# Fitting a nanobody to a loop-rich site on an MmcQ/YjbR protein

A surface made largely of loops poses a mixed chemical problem. Its exposed backbone groups need hydrogen-bond partners when water is displaced, while the prolines, aliphatic side chains and aromatic rings among them need nonpolar cover of a suitable shape. The target here, an MmcQ/YjbR family DNA-binding protein from Bacteroidales, presents such a surface to a nanobody (VHH). All structures and binding effects described below are computed predictions, not laboratory measurements.

Target sequence: MNIQEIQNYCQSLPNTEKAMPCGENLLVFHMEGNIYLYVWLKAPIPSISVKLLPERGKELRERYNAISPAYHICEKHWNDIFIEETFPNDMIEEWIKESYDLVKTELPDLAYSRI

Starting nanobody: EVQLVESGGGVVQPGGSLRLSCAASGFTFDRGTLYWYRQAAGIERELIASITPKDFTFYVDSVKGRFTISRDNSENTMYLQMNSLRAEDTGLYYCALERPFESLKGDYNEEDFLVWGQGTLVTVSS

Here is the predicted structure of the unmutated complex.
């Protein structure tokens, strides 16, 4: 799955906006400033970070060695996924959707995760 | 301070084998993705292999099936087993690891993302 395919999928999700908070190094997708997907544009191998429930993240990391705890994100429950020729697009889209849904349920009075 | 030291380079005939080592000090290998790069004369460094904390491996097509990346976390050492070596494998081989901090503000490039060793020379010649 490539960057253009990620953009196309994320743009289909309600209230999605994109930003580049670190210049050309990082592309993020968010809802009202609440990030649900990091795309690491300068990583040597294409990778993304998604937020998952702790039990779900542990299950995926045990099942797939291309999924590991997030290295560059200090917040808990983020997972790094290598996407270069690793998984079918529908699997990556499922995990993006899980992150989107989790972040959506965490949108209280606009107070928590901002860009 | 993180330091990386490569070793195991040398001269070998085509079809031969070498095992490269990368020892780290000031950092442990179990948290970030580790990389091998090579640089032939007159060419930019190219990524050839990587290994993640969960042992997911990536190889470029030119080395796939011939090279094997591995690590030993108890020895804080990464390895590259190179088999069926060819003349085009000649070059300076570098290990690299992801920088352990998370600050990504402003412009940065791949070189700022990684910590580099000094390299070990591999020469494949008859």
């Amino acid at each position: 799955m490539n960057i253009q395919e990620i953009q196309n999928y994320c743009q289909s999700l309600p209230n999605t906006e994109k930003a580049m908070p670190c210049g050309e190094n990082l592309l993020v997708f968010h809802m009202e400033g609440n990030i649900y997907l990091y795309v690491w544009l300068k990583a040597p191998i294409p990778s993304i970070s998604v937020k998952l429930l702790p039990e779900r993240g542990k299950e995926l990391r045990e099942r797939y060695n291309a999924i590991s705890p997030a290295y560059h994100i200090c917040e808990k429950h983020w997972n790094d996924i290598f996407i270069e020729e690793t998984f079918p697009n529908d699997m990556i889209e499922e995990w993006i959707k899980e992150s989107y849904d989790l972040v959506k349920t965490e949108l209280p009075d606009l107070a928590y995760s901002r860009i | 301070e993180v330091q990386l030291v490569e070793s195991g380079g040398g001269v070998v005939q085509p079809g031969g084998s070498l095992r490269l080592s990368c020892a780290a000090s000031g950092f442990t290998f179990d948290r970030g993705t580790l990389y091998w790069y090579r640089q032939a004369a007159g060419i930019e460094r190219e990524l050839i292999a990587s290994i993640t904390p969960k042992d997911f491996t990536f190889y470029v097509d030119s080395v796939k099936g011939r090279f094997t990346i591995s690590r030993d976390n108890s020895e804080n050492t990464m390895y590259l087993q190179m088999n069926s070596l060819r003349a085009e494998d000649t070059g300076l081989y570098y290990c690299a690891l992801e920088r352990p901090f998370e600050s990504l503000k402003g412009d940065y490039n791949e070189e700022d993302f990684l910590v580099w060793g000094q390299g070990t020379l591999v020469t494949v010649s008859s």

Residues are numbered sequentially along each chain, without an antibody numbering scheme. Each trial mutates the parent sequence, meaning the best nanobody so far, and is compared with it.

## 1. R31->Y + K54->I

In the nanobody, R31 of CDR1 rests against target Y71, while K54 of CDR2 lies along target R61, N65 and S68. The double mutant comes out far behind in the prediction and is set aside.

It cannot be placed reliably on the target. Both mutations remove a flexible, positively charged side chain, which may suit these partly polar surroundings better than its replacement, but their effects cannot be separated.

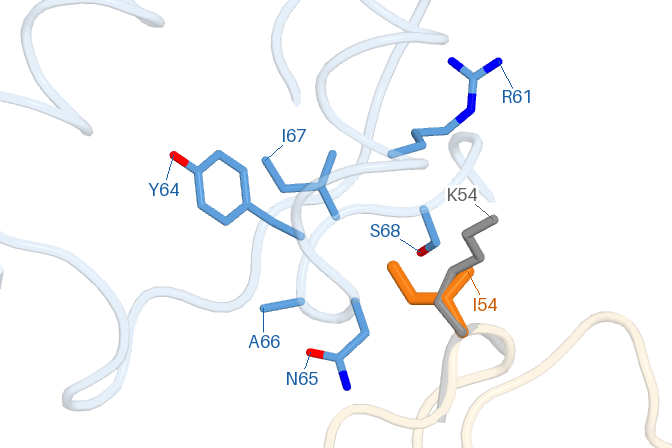
K54->I is shown with the variant overlaid on the parent's pose, the old side chain in gray, the new in orange, and target residues including R61, N65 and S68 in blue. The close-ups each come from a single predicted structure, whose polar contacts are dashed; the discussion ignores those that don't recur across predictions.

## 2. F101->V

The ring of F101, in CDR3, only grazes target H72. Valine puts the design behind in the prediction, so phenylalanine stays.

No dependable bound arrangement emerges. So light a contact hardly explains the loss; possibly the ring supports the shape of CDR3, or a β-branched residue disturbs it.

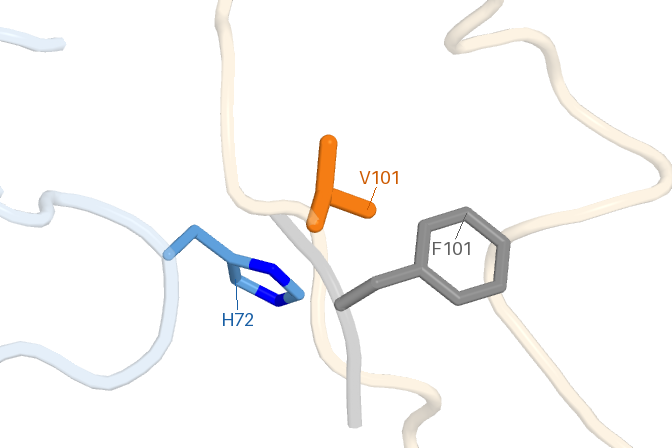
F101->V is shown beside target H72.

## 3. K54->H

This time CDR2's K54, the neighbor of target R61, N65 and S68, changes alone. The prediction leaves the variant far behind the parent sequence, and lysine is retained.

The modelled complex is too uncertain to supply new contacts, but the trial shows that position 54 is sensitive on its own. Histidine, like isoleucine, lacks lysine's reach and dependable charge, either of which may matter here.

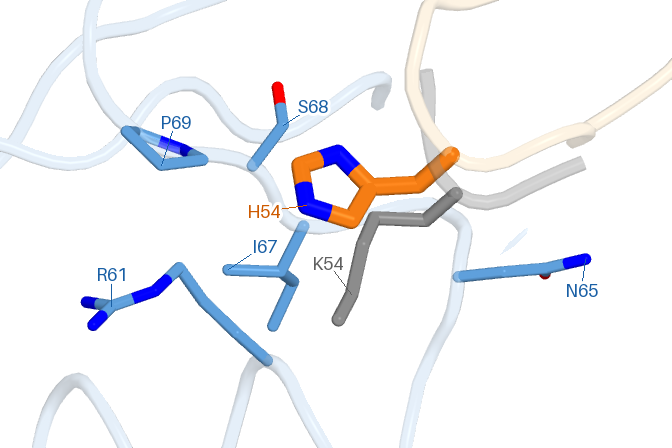
K54->H appears with target R61, N65, I67, S68 and P69.

## 4. F113->Y

CDR3 residue F113 sits against target A43, P44 and H72. With a hydroxyl added to its ring, the design comes out about level in the prediction, and the parent sequence stands.

Tyrosine keeps those neighbors and also reaches target K42, while nanobody Y108 loses its packing against target N25. The site seems to have room for the hydroxyl without rewarding it.

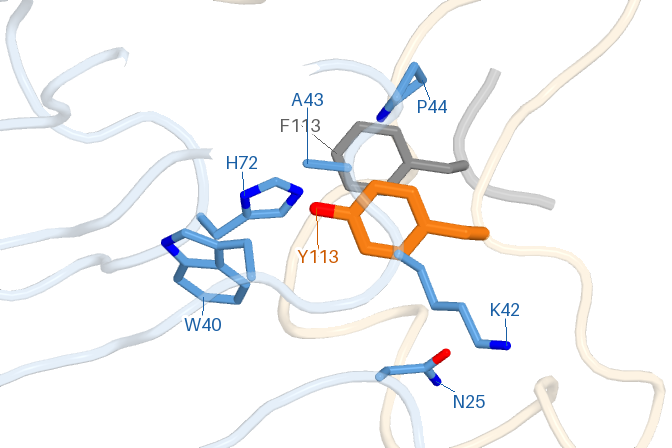
F113->Y is drawn among target residues including K42, A43, P44 and H72.

## 5. R99->F

R99 of CDR3 makes only glancing contact with target Y71 and H72. The phenylalanine variant falls far behind in the prediction and is dropped.

Its position on the target is uncertain, and arginine's sparse contacts do not account for so large an effect. An indirect role in organizing CDR3 is one possibility.

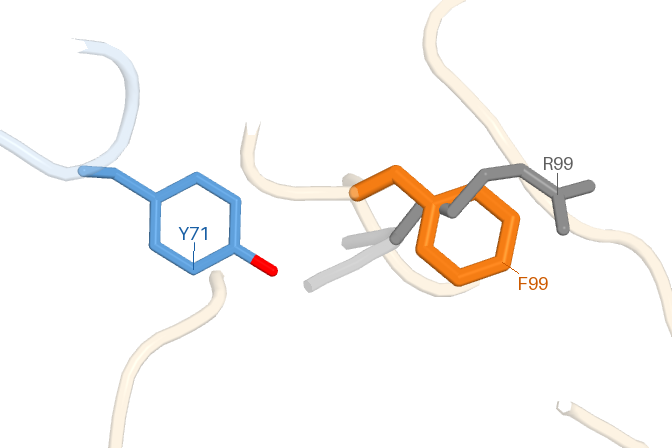
R99->F is shown next to target Y71.

## 6. E102->D

E102, also in CDR3, leans on target C74. Shortening it to aspartate brings the design out ahead in the prediction, and D102 enters the parent sequence.

Aspartate still meets target C74, and nanobody Y108 gains contact with target L26. Since the charge is unchanged, the benefit probably comes from geometry: a shorter, less mobile side chain may let the loop settle more favorably.

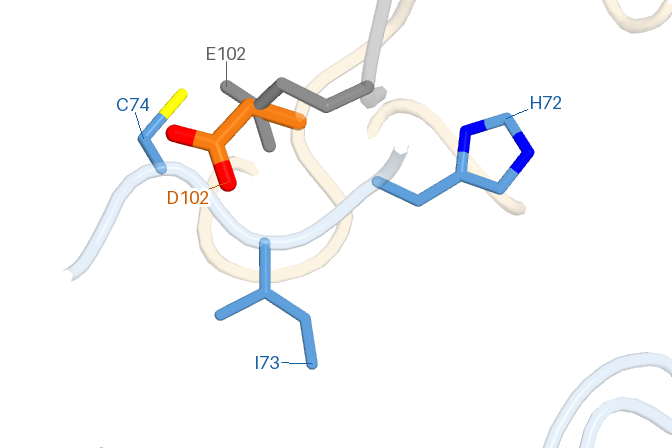
E102->D appears alongside target H72, I73 and C74.

## 7. L114->Y

Near the end of CDR3, L114 makes nonpolar contact with target P44. With tyrosine there, the nanobody comes out far behind in the prediction, so leucine remains.

No trustworthy placement is obtained. Aromatic rings often pair well with proline, but this larger, more rigid side chain may not fit the space that leucine occupies.

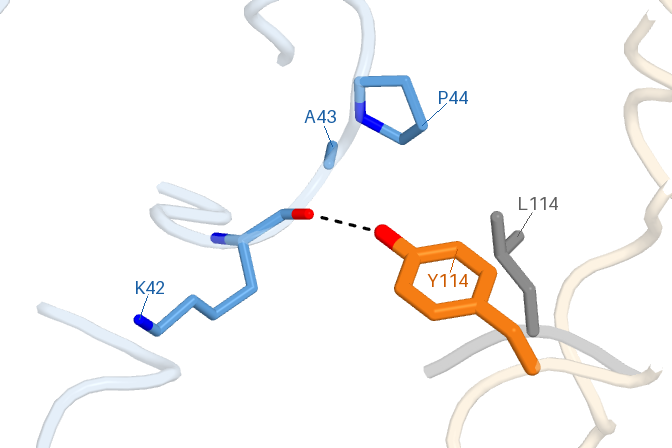
L114->Y is drawn with target K42, A43 and P44.

## 8. P53->T + K54->S

These adjacent CDR2 residues both touch target S68, and K54 extends to target R61 and N65 as well. The prediction places the pair of mutations far behind, and neither is kept.

Again the bound arrangement is unresolved. Serine, like the other replacements at position 54, gives up lysine's length and charge, which could be enough to explain the result. Losing proline may also loosen the turn, although that effect is not isolated.

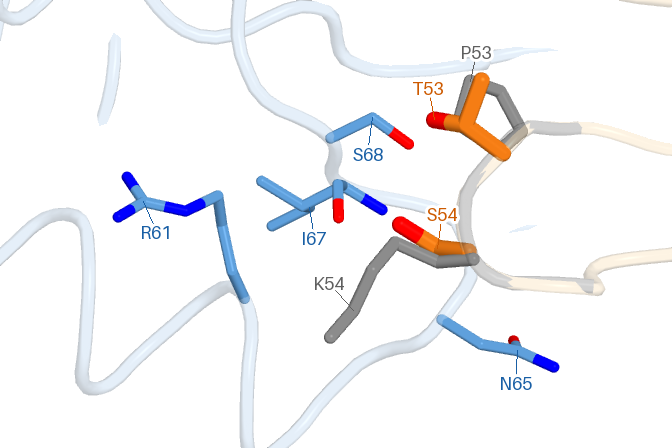
P53->T + K54->S is overlaid on the parent's pose, with target R61, N65, I67 and S68.

## 9. F58->V

F58 of CDR2 lays its ring against target I45. The valine variant comes out ahead in the prediction and becomes the parent sequence.

Valine maintains the contact, and nanobody S50 now meets target I45 too. In this model, nanobody L47 no longer touches I45, and nanobody K54 loses its packing against target R61. The smaller hydrophobic group plausibly lets CDR2 seat itself more comfortably around the isoleucine.

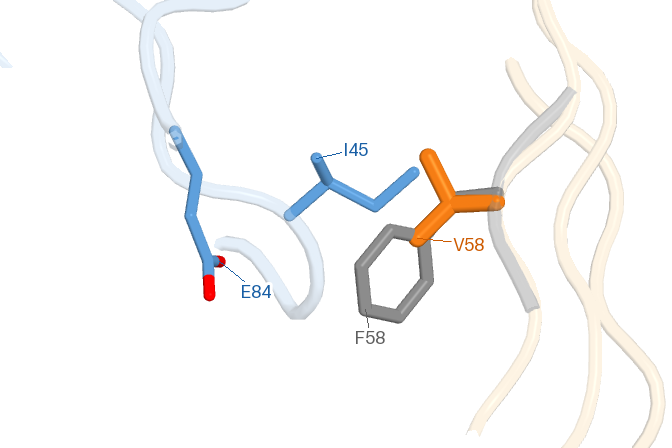
F58->V is shown with target I45 and E84.

## 10. S103->Y + N109->L

In CDR3, S103 touches target W40 and hydrogen-bonds to the backbone of target H72 through both its hydroxyl and its own backbone. Nanobody N109 merely brushes target N25. Together the mutations come out ahead in the prediction, and both are carried forward.

Y103 preserves the backbone pairing and trades serine's side-chain hydrogen bond for broad contact with target P21, C22, L26, I35, Y38 and I73. L109 settles against target N25.

The surrounding loop adjusts. Nanobody F101 meets target W40, nanobody L104 meets target I73, and nanobody D102 hydrogen-bonds to the backbone of target C74. Meanwhile, nanobody Y108 gives up its backbone hydrogen bond to target N25 and its contacts with target L26 and W40. Covering a largely hydrophobic patch with tyrosine is an attractive explanation, but neither mutation is tested alone, so the credit belongs to the pair.

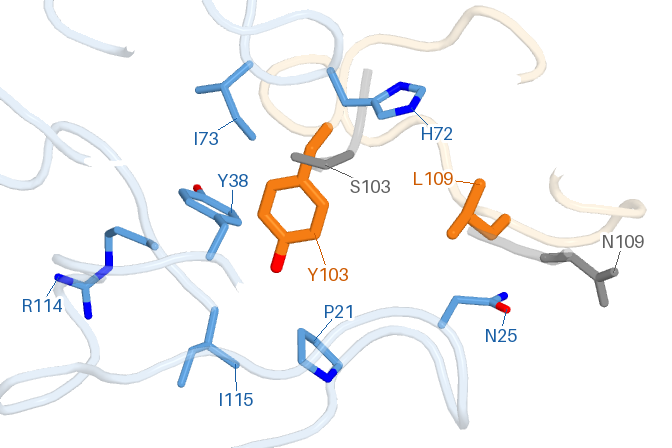
S103->Y + N109->L appears among target residues including P21, N25, Y38, H72 and I73.

## 11. S50->G

The small side chain of S50, in CDR2, abuts target I45. Removing it leaves the prediction essentially unchanged, and the parent sequence keeps serine.

Glycine scarcely reaches I45, but nanobody Y35 now contacts that residue and nanobody Y37 meets target P44. These neighbors may compensate for the missing side chain.

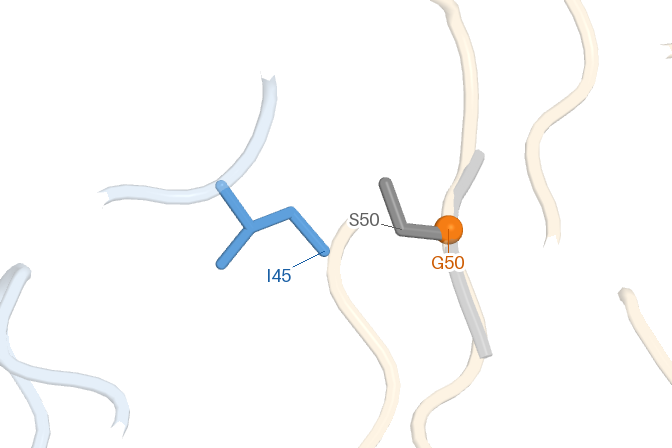
S50->G is drawn beside target I45.

## 12. Y108->F

In the current parent sequence, Y108 of CDR3 lies against target C22. Phenylalanine finishes roughly even with it in the prediction and is not adopted.

The new ring retains target C22 and also touches target N25. The hydroxyl therefore appears to contribute little in this setting.

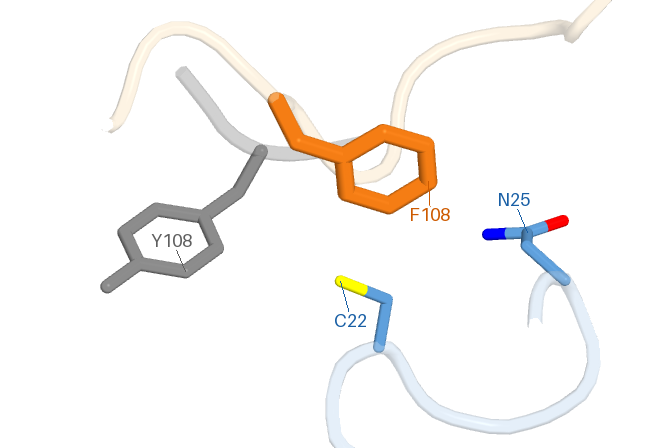
Y108->F is shown with target C22 and N25.

## 13. R99->S + L104->W

Within CDR3, R99 skims target Y71 and H72, while L104 contacts target I73, E75 and S113. This combination comes out behind in the prediction and is discarded.

S99 stays at the fringe of the same residues, and W104 keeps target I73 and E75 but loses target S113. The bulky indole may fit less well than leucine. Alternatively, losing arginine may carry an indirect cost, as trial 5 also suggests; this trial cannot distinguish the two.

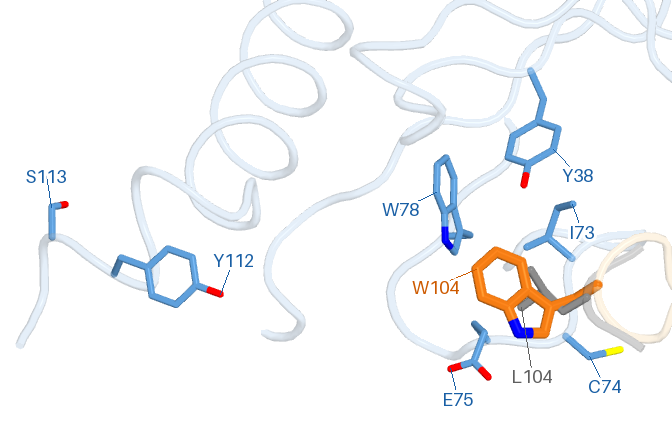
L104->W appears among target residues including I73, C74, E75 and S113.

## 14. F113->L

Nanobody F113 now rests on target K42 and A43. The prediction puts the leucine variant about level with the parent sequence, which stays as it is.

Leucine keeps only the contact with target K42, and nanobody E98 loses a hydrogen bond to target H72. Taken with the tyrosine variant, this suggests a tolerant position where a sizable, mostly nonpolar side chain suffices.

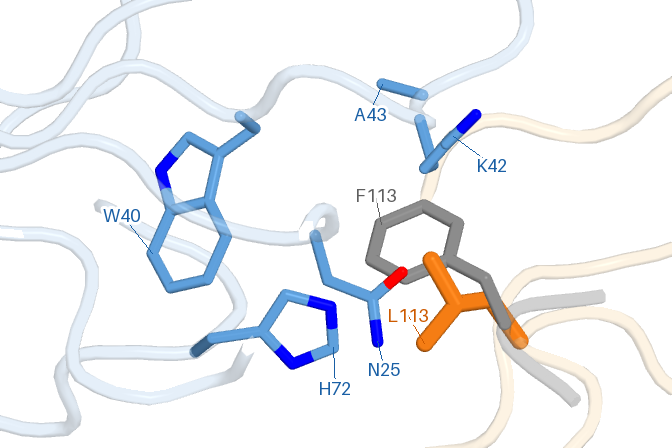
F113->L is drawn with target N25, W40, K42, A43 and H72.

## 15. F101->W

At this stage, F101 of CDR3 presses against target W40 and H72, and its backbone hydrogen-bonds to H72. Tryptophan comes out neither clearly ahead nor behind in the prediction, so phenylalanine is retained.

The indole reproduces the same contacts. Given the earlier result with valine, the position appears to prefer a large ring without distinguishing between these two, although valine is tested in a different parent sequence.

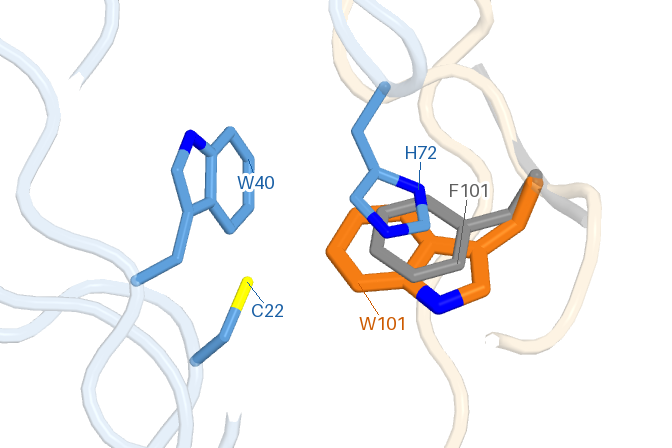
F101->W is shown with target C22, W40 and H72.

## The resulting design

The best design of the series is the one from trial 10, carrying F58->V + E102->D + S103->Y + N109->L. It comes out far ahead of the starting nanobody in the prediction, and its interface is modelled with confidence.

Final sequence: EVQLVESGGGVVQPGGSLRLSCAASGFTFDRGTLYWYRQAAGIERELIASITPKDFTVYVDSVKGRFTISRDNSENTMYLQMNSLRAEDTGLYYCALERPFDYLKGDYLEEDFLVWGQGTLVTVSS

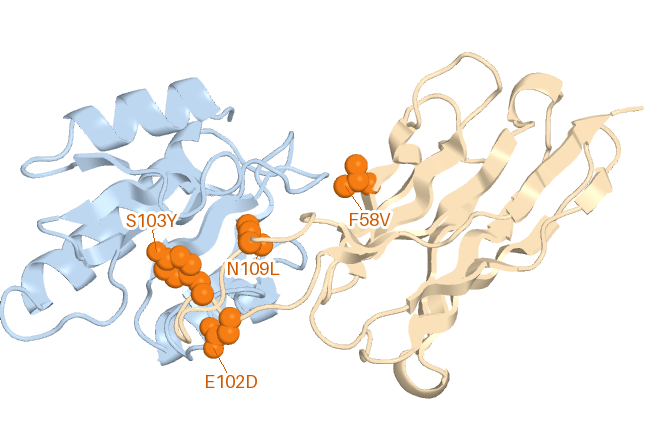
The whole final complex is shown with the target in pale blue, the nanobody in pale orange, and the side chains that differ from the start as orange spheres.

## What this target asks of a binder

The predictions favor a CDR3 that follows the target from Y71 to C74, combining backbone hydrogen bonds with nonpolar cover. Nanobody E98 bonds to target Y71 and H72, while F27 and R31 of CDR1 also lie against Y71. An aromatic ring suits nanobody position 101, and aspartate is preferred to glutamate at 102. Tyrosine at 103, spread over the target's hydrophobic patch around L26, I35 and Y38, is favored in combination with leucine at 109.

In CDR2, the predictions favor lysine at 54, reaching along target N65 and S68 to the backbone of R61, and a compact hydrophobic residue at 58 against target I45. Nearby, target P44 is better served by leucine than by tyrosine at nanobody position 114. Nanobody positions 50, 108 and 113 accept the modest changes tried, without gain.

The changes to avoid, according to the predictions, are replacing the nanobody's K54, reducing F101 to valine, and enlarging L114 to tyrosine. Its R99 is also best preserved: it makes little contact with the target, yet both variants lacking it come out behind.